Minibinder recognition of a sigma factor

The target is a sigma factor, or possibly one domain of it, with the sequence: MFNKTKEEIKEVENILEGYGDLVEDIELIKDKIEELEEEYRGCGAIGYEETSGVTNKFNSSVENEIMVKENRKRELISKLRECERLKKRIDKAVNSLTGVDREVIELKYINKRLIGWKEIAYTVDYSESHCRKRIKPRALKHMIKFILY

The starting minibinder, which is the first reference, has the sequence: MSDEEIVRAAAERTAAKFERLGLDGELTFEDIVEAAREALEALRRGDVKDPEAYAERIQERSKRNPGLPSRQIRAAARIVAREAKKQ

The two are predicted to dock like this:
């Protein structure tokens, strides 16, 4: 039976294991928003010309397309803010670590190219067992208050 | 070994990611499957060293072809490589 702290350490680790995917999600959402902004600007220019009063007619299909794209962009911005809030919490948690604790967490979960425990241990000059059984849980425990609360 | 299974799993995960993020792509599921197959074949041939190298090649290709949805293809390629490592 896990105590609450062991459950929280596991949850923080699960969240950190998704850090690379989180960064990719943010990039994809930003790219899509930029794409919509380019289409929106072009579509807005067309809509502006259509409403200039030359024909005195306004195409409701064009208005509907603009509203759908604006709603889509708004939803993406909301999702982006959610992702960025979590990333900010993780980044603050990592920045709160010092010394070998920070180095191990960055090498295992944060860096763009991740390495295994054997290479981590070599890099930080500790045994693999010490890294996994002492440094990791100590670092994860410190991060709980930044990520979960 | 089944490269076909890796490709299908990667394409399914890629499509689920796009749906979860609410990203409308111009890619059909078959386009995602073909992108995944192309990426796995490039990795198997040794044309690229790893998924990041393949993603960089796709990025460069998209600069020459602005209508290509390179970001979606790049994401598919990375997922293919992750699925291949699991197998």
């Amino acid at each position: 039976m896990f105590n609450k702290t062991k459950e929280e350490i596991k949850e923080v680790e699960n969240i950190l294991e998704g850090y690379g995917d989180l960064v990719e999600d943010i990039e994809l959402i930003k790219d899509k928003i930029e794409e919509l902004e380019e289409e929106y600007r072009g579509c807005g220019a067309i809509g502006y010309e259509e409403t200039s009063g030359v024909t005195n007619k306004f195409n409701s299909s064009v208005e509907n397309e603009i509203m759908v794209k604006e709603n889509r962009k708004r939803e993406l911005i909301s999702k982006l803010r959610e992702c960025e809030r979590l990333k900010k919490r993780i980044d603050k948690a990592v920045n709160s670590l010092t010394g070998v604790d920070r180095e191990v967490i960055e090498l295992k979960y944060i860096n763009k190219r991740l390495i295994g425990w054997k290479e981590i241990a070599y890099t930080v000059d500790y045994s693999e067992s010490h890294c996994r059984k002492r440094i990791k849980p100590r670092a994860l425990k410190h991060m709980i208050k930044f990520i979960l609360y | 070994m089944s490269d076909e299974e890796i490709v299908r799993a990667a394409a399914e995960r890629t499509a689920a990611k796009f749906e979860r993020l609410g990203l409308d792509g111009e890619l059909t599921f078959e386009d995602i499957v073909e992108a995944a197959r192309e990426a796995l074949e490039a990795l198997r041939r040794g044309d690229v060293k790893d998924p990041e190298a393949y993603a960089e090649r796709i990025q460069e290709r998209s600069k020459r072809n602005p209508g290509l949805p390179s970001r979606q293809i790049r994401a598919a390629a990375r997922i293919v490589a992750r699925e291949a490592k699991k197998q």

All structures and binding outcomes described here are computed, and none has been measured.

The first step makes the binder substitutions Leu23Ala/Arg82Asp, and predicted affinity falls. In the reference, Leu23 reaches from a loop to target Leu28 and Lys32, while Arg82 in helix 4 forms a salt bridge with target Glu24. The variant cannot be placed reliably on the target. Alanine offers less nonpolar surface and aspartate would face another acid, so either change could be responsible.

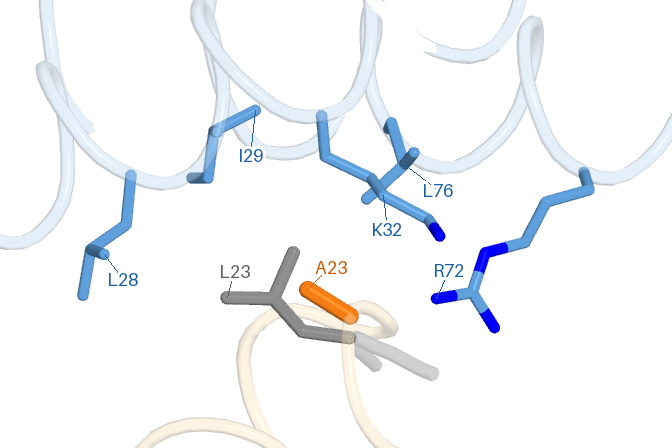
Leu23Ala on the reference pose near target Leu28 and Lys32, with the old side chain gray, the new one orange and target residues blue. In every panel, a dashed line is a polar contact in that particular model; only those that persist from model to model count as bonds in the text.

With Arg71Glu/Ala75Ser, both in helix 4, the modelled interaction gets weaker. Arg71 lies against target Asp31 and pairs with its charge, and Ala75 touches target Leu28. The new arrangement is uncertain, but glutamate may be repelled by Asp31, and the serine hydroxyl may be poorly suited to a leucine surface.

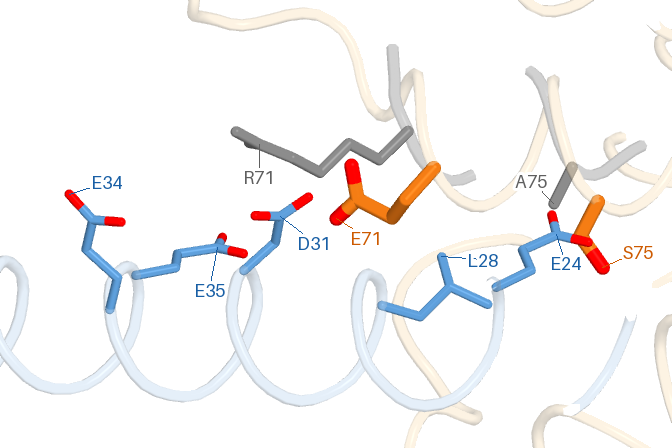
Arg71Glu/Ala75Ser with target Leu28, Asp31 and Glu35.

Ile58Arg/Arg71Ser/Lys85Arg outperforms the starting design in silico by a wide margin. Position 71 gives up its salt bridge, but serine fits against target Asp31 and Lys32 and hydrogen bonds to target Glu35, partly through backbone. Elsewhere, binder Leu21 gains contact with target Ile29 and Lys79, and binder Glu26 trades its proximity to target Glu35 for a salt bridge with target Arg72. A small polar residue may let helix 4 seat more closely. Positions 58 (helix 3) and 85 (helix 4) make no lasting target contact before or after, although their contribution cannot be excluded. All three substitutions are carried forward in the new reference.

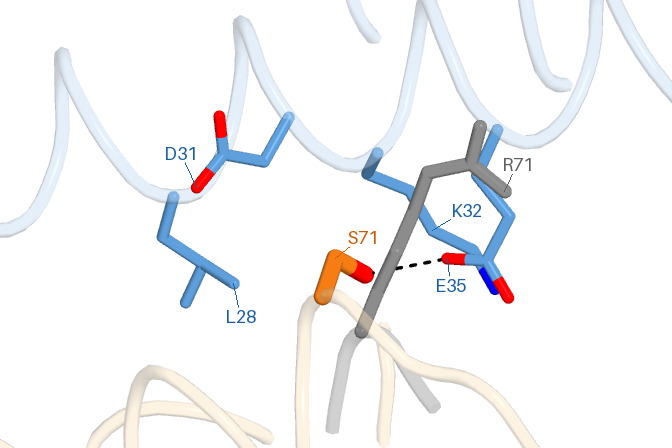
Arg71Ser near target Asp31, Lys32 and Glu35, with the earlier binder overlaid on the variant's pose.

Predicted affinity is much lower for Lys17Leu/Arg74Leu. Lys17, in helix 1, forms salt bridges with target Asp21, Glu24 and Asp25 and rests on target Leu28. Leucine touches Asp25 and Leu28 but cannot complement this acidic patch, a plausible cause of the decline. In helix 4, Leu74 retains contact with target Asp31 without arginine's salt bridge. Neighbouring interactions also disappear, including that of binder Glu26 with target Arg72.

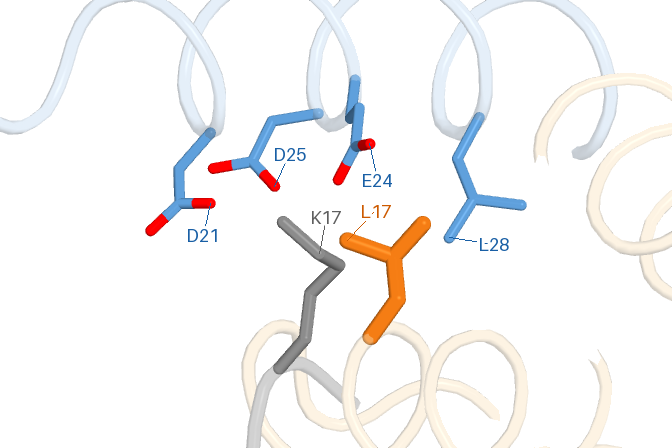
Lys17Leu with target Asp21, Glu24, Asp25 and Leu28.

The next step, Leu27Pro/Gly67Asp/Arg74Leu, is far inferior by the score. Position 74 loses its pairing with target Asp31, and binder Ser71 loses its hydrogen bonds to target Glu35. Loop positions 27 and 67 do not engage the target steadily in either design. Adding proline and removing glycine both restrict the backbone, so the effect may be transmitted through loop shape.

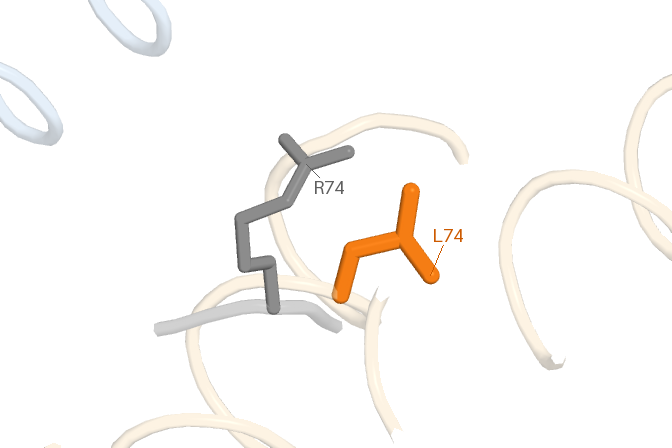
Arg74Leu, with the earlier binder overlaid on the variant's pose.

After Phe18Ile/Arg20Glu/Glu26Leu, predicted affinity falls sharply. In the reference, Phe18 and Arg20 of helix 1 meet target Leu28 and Asp25 respectively, and loop residue Glu26 forms salt bridges with target Lys32 and Arg72. No dependable complex emerges for the variant. It removes an aromatic ring, reverses a charge beside an acid and takes away the partner of a basic patch, and these effects cannot be separated.

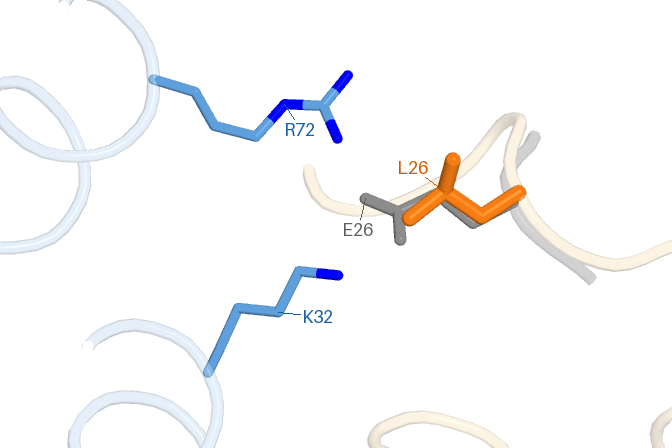
Glu26Leu on the reference pose, with target Lys32 and Arg72.

Phe18Asp/Ser71Glu makes the modelled interaction much weaker. The binder's position is unresolved, so any explanation rests on the old contacts. Aspartate would put a charge where the phenyl ring covers target Leu28, and glutamate would bring a longer, acidic side chain to serine's site beside target Asp31 and Glu35.

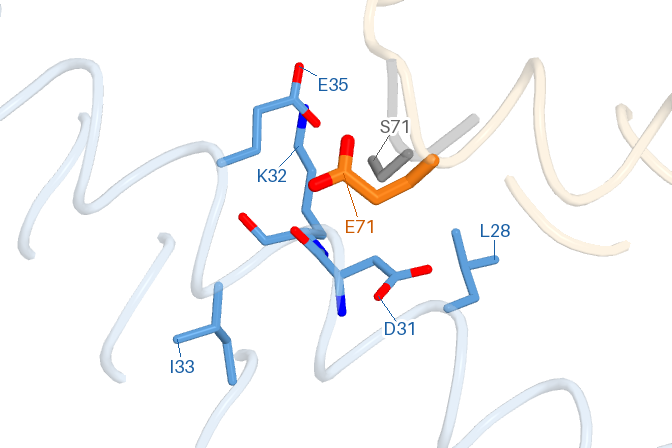
Ser71Glu on the reference pose, with target Asp31, Lys32 and Glu35.

The pair Lys17Tyr/Glu26Val greatly underperforms the reference in silico. Lys17 serves the target's acidic patch around Glu24, and Glu26 serves target Lys32 and Arg72. Neither replacement is charged, and losing complementarity at both sites may be why the model finds no convincing placement.

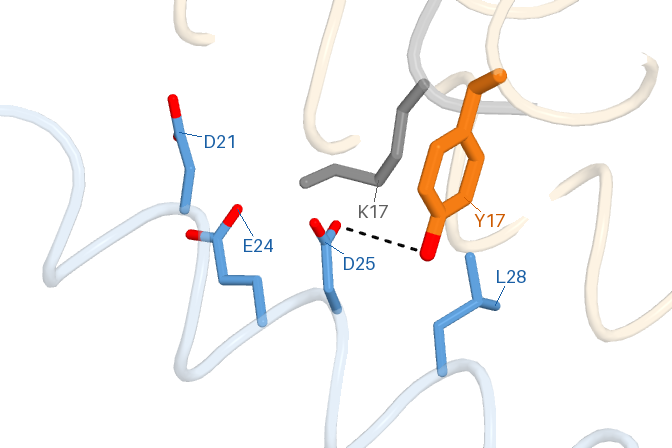
Lys17Tyr with target Asp21, Glu24, Asp25 and Leu28.

For Pro66Tyr/Arg82Tyr, predicted affinity is lower. Tyr82 lies against target Leu114 in place of the salt bridge to target Glu24, while loop position 66 remains without a regular partner. Binder Leu23 exchanges target Lys32 for Leu76, and the contacts of binder Leu21 with target Lys79 and binder Glu26 with target Arg72 are lost. The new nonpolar contacts apparently do not repay what is given up.

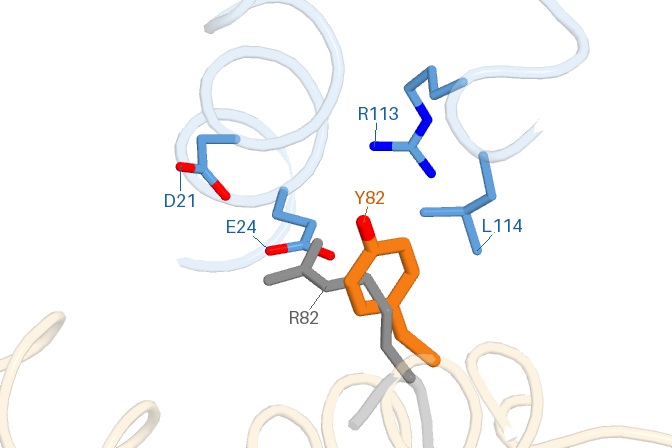
Arg82Tyr with target Glu24, Arg113 and Leu114.

Leu21Lys/Arg74Lys brings a large fall in predicted affinity. Leu21 of helix 1 sits among target Asp25, Leu28, Ile29 and Lys79, where a charged group could be costly to bury. Lysine at 74 preserves the charge that pairs with target Asp31, which makes position 21 the likelier cause, though there is no reliable structure to confirm it.

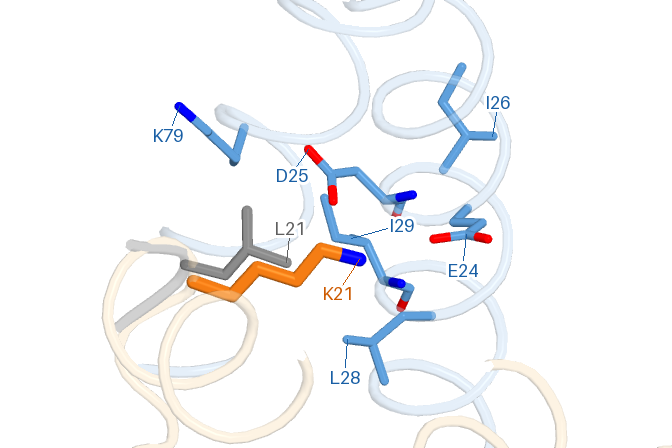
Leu21Lys on the reference pose, with target Asp25, Leu28, Ile29 and Lys79.

With Leu21Glu/Glu26Ala, the modelled interaction again gets far weaker. The geometry is uncertain, but alanine cannot form the salt bridges of Glu26 with target Lys32 and Arg72. The results with either charge at binder position 21 are consistent with target Leu28 and Ile29 preferring a hydrophobic neighbour, although neither substitution is tested alone.

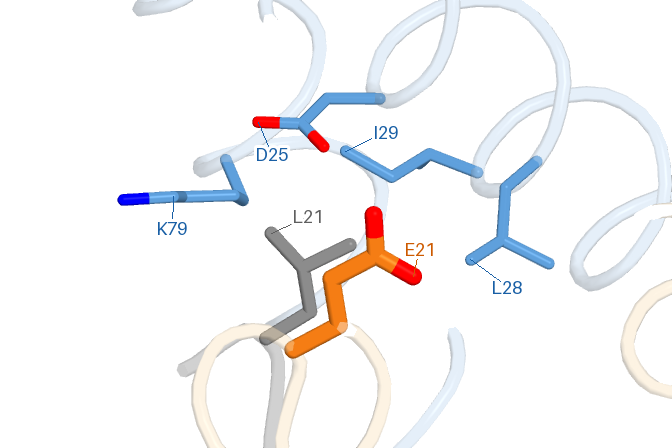
Leu21Glu on the reference pose, with target Asp25, Leu28, Ile29 and Lys79.

Val7Ile/Phe18Met/Ser71Arg is markedly inferior by the score. Val7 in helix 1 has no persistent target contact to lose. Methionine replaces a rigid ring on target Leu28 with a flexible chain, and arginine restores bulk where serine bonds to target Glu35. Either could spoil the fit, but the variant yields no trustworthy complex to inspect.

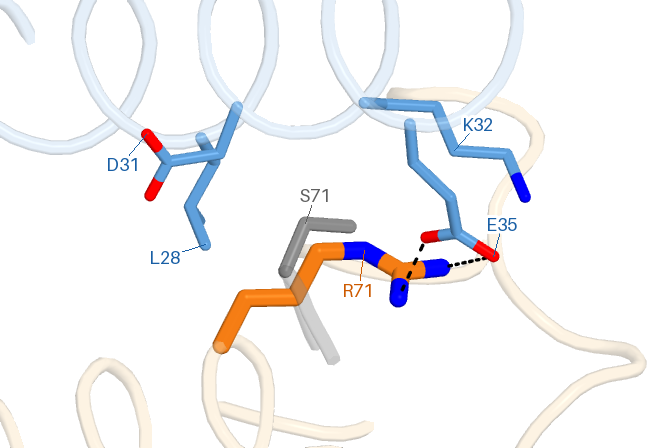
Ser71Arg with target Leu28, Asp31, Lys32 and Glu35.

Predicted affinity falls steeply with Ser71Arg/Gln72Glu. Serine's close fit and its hydrogen bonds to target Glu35 give way to an arginine near the like charge of target Lys32. Next door in helix 4, Gln72 only grazes target Leu28 and Lys32, and glutamate keeps no consistent contact. Binder Arg85 also comes near target Arg113. Lost hydrogen bonds and added repulsion probably both contribute.

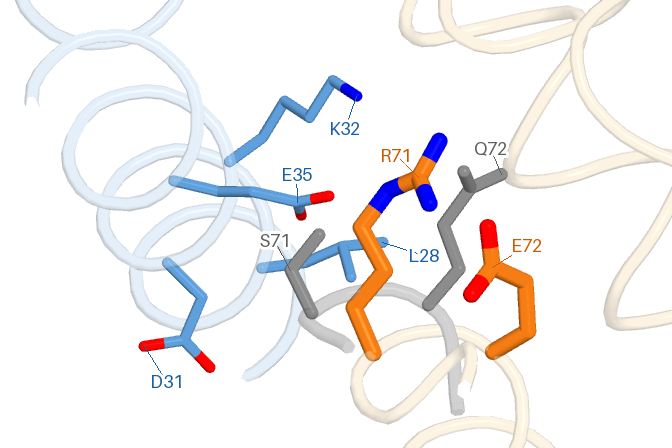
Ser71Arg/Gln72Glu with target Leu28, Asp31, Lys32 and Glu35.

The loop substitutions Leu23Trp/Glu26Tyr leave predicted affinity much lower. Tryptophan may be too large for leucine's place against target Leu28 and Lys32, and tyrosine lacks the charge that pairs with target Lys32 and Arg72. The new contacts are unknown because the model does not settle on a binding mode.

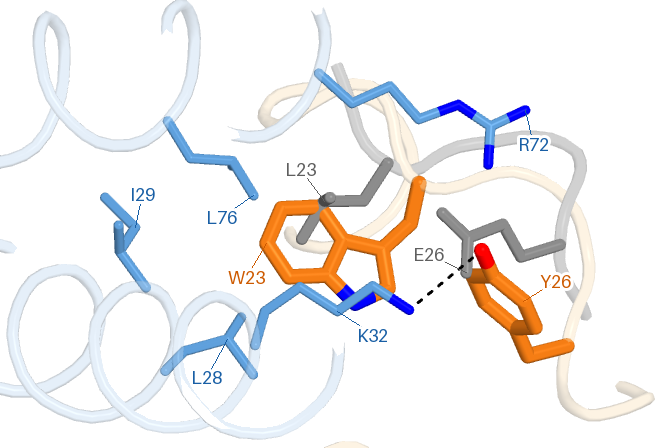
Leu23Trp/Glu26Tyr with target Leu28, Lys32, Arg72 and Leu76.

Leu27Pro/Arg57Phe underperforms heavily in silico. Neither loop position 27 nor position 57 in helix 3 holds a target contact before or after. Yet binder Leu21 loses touch with target Ile29 and Lys79, and the backbone hydrogen bond between binder Ser71 and target Glu35 disappears. An indirect change in binder shape is plausible, as in the earlier variant containing Pro27.

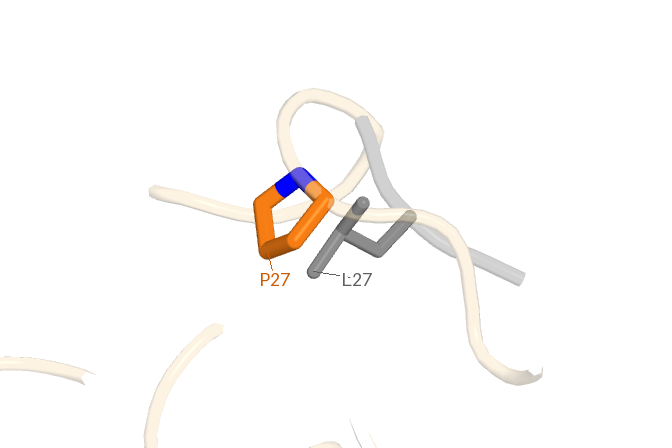
Leu27Pro in the binder.

With Arg74Leu/Ala81Val, both in helix 4, predicted affinity rises. Leu74 only brushes target Asp31 where arginine makes a salt bridge, position 81 has no stable target contact in either form, and binder Glu26 comes near the like charge of target Glu35. These contacts do not explain the gain. Binder Arg78 pairs with target Asp31 in this design, which may make Arg74 dispensable. The result also suggests that the earlier losses involving Arg74Leu depend on its companion substitutions. Both changes enter the new reference.

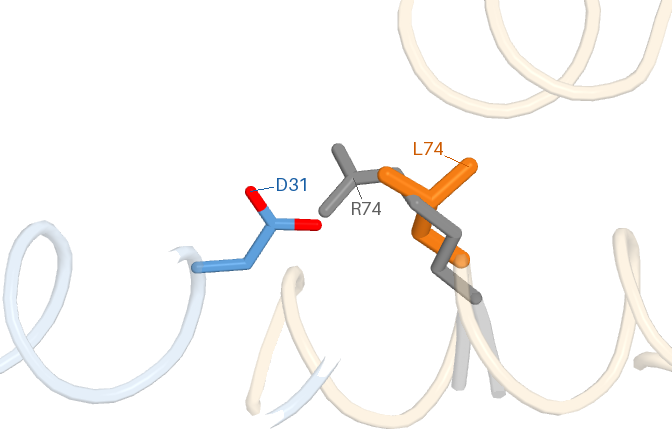
Arg74Leu with target Asp31.

Against this reference, Lys17Arg/Ser70Met/Ile79His makes the modelled interaction much weaker. Arg17 keeps the salt bridges to target Asp21, Glu24 and Asp25, but leans on Asp21 where lysine lies along target Glu24 and Leu28. In helix 4, Met70 loses serine's backbone hydrogen bond with target Glu35, and His79 loses isoleucine's faint contact with target Glu24. The binder shifts, so that its Asp50 and Arg78 pair with target Arg113 and Glu24 respectively, while its Arg13 and Arg20 lose their salt bridges to the acidic patch. Keeping the charge at 17 thus appears insufficient to preserve the network in this combination.

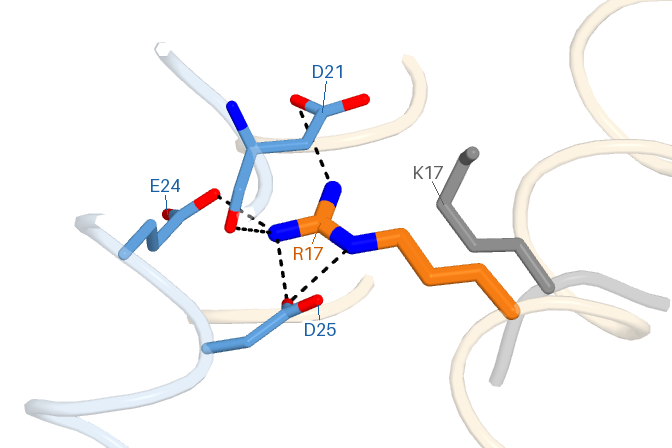
Lys17Arg near target Asp21, Glu24 and Asp25, with the earlier binder overlaid on the variant's pose.

The best design overall carries Ile58Arg/Arg71Ser/Arg74Leu/Ala81Val/Lys85Arg. Its predicted affinity is far higher than that of the starting design, and its interface is modelled with confidence. Its sequence is: MSDEEIVRAAAERTAAKFERLGLDGELTFEDIVEAAREALEALRRGDVKDPEAYAERRQERSKRNPGLPSSQILAAARIVVREARKQ

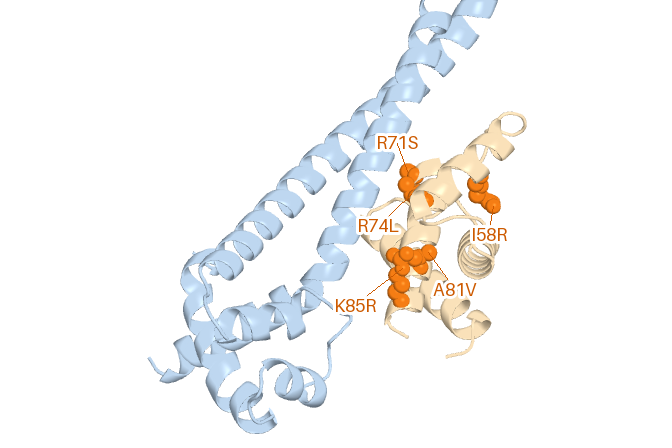
The whole final complex, with the target pale blue, the binder pale orange and side chains that differ from the start as orange spheres.

The predictions favor a binder that surrounds target Leu28 with nonpolar side chains, here Phe18, Leu21, Leu23 and Ala75, and matches the charges around that centre. Binder Lys17, supported by Arg13, Arg20 and Arg82, meets the acidic stretch of target Asp21, Glu24, Asp25 and Glu27, and binder Arg78 pairs with target Asp31. An acid at binder position 26 complements target Lys32 and Arg72. Small polar residues at binder positions 70 and 71 suit hydrogen bonding to target Glu35, whereas binder position 74 need not be charged.

Because every step combines substitutions, the cautions about single binder positions are inferences. The predictions disfavor charge at 18 or 21, a large change of size at 23, loss of the existing charges at 17, 20, 26 or 82, a long charged side chain at 71, and proline at 27, even though that position makes no sustained contact with the target.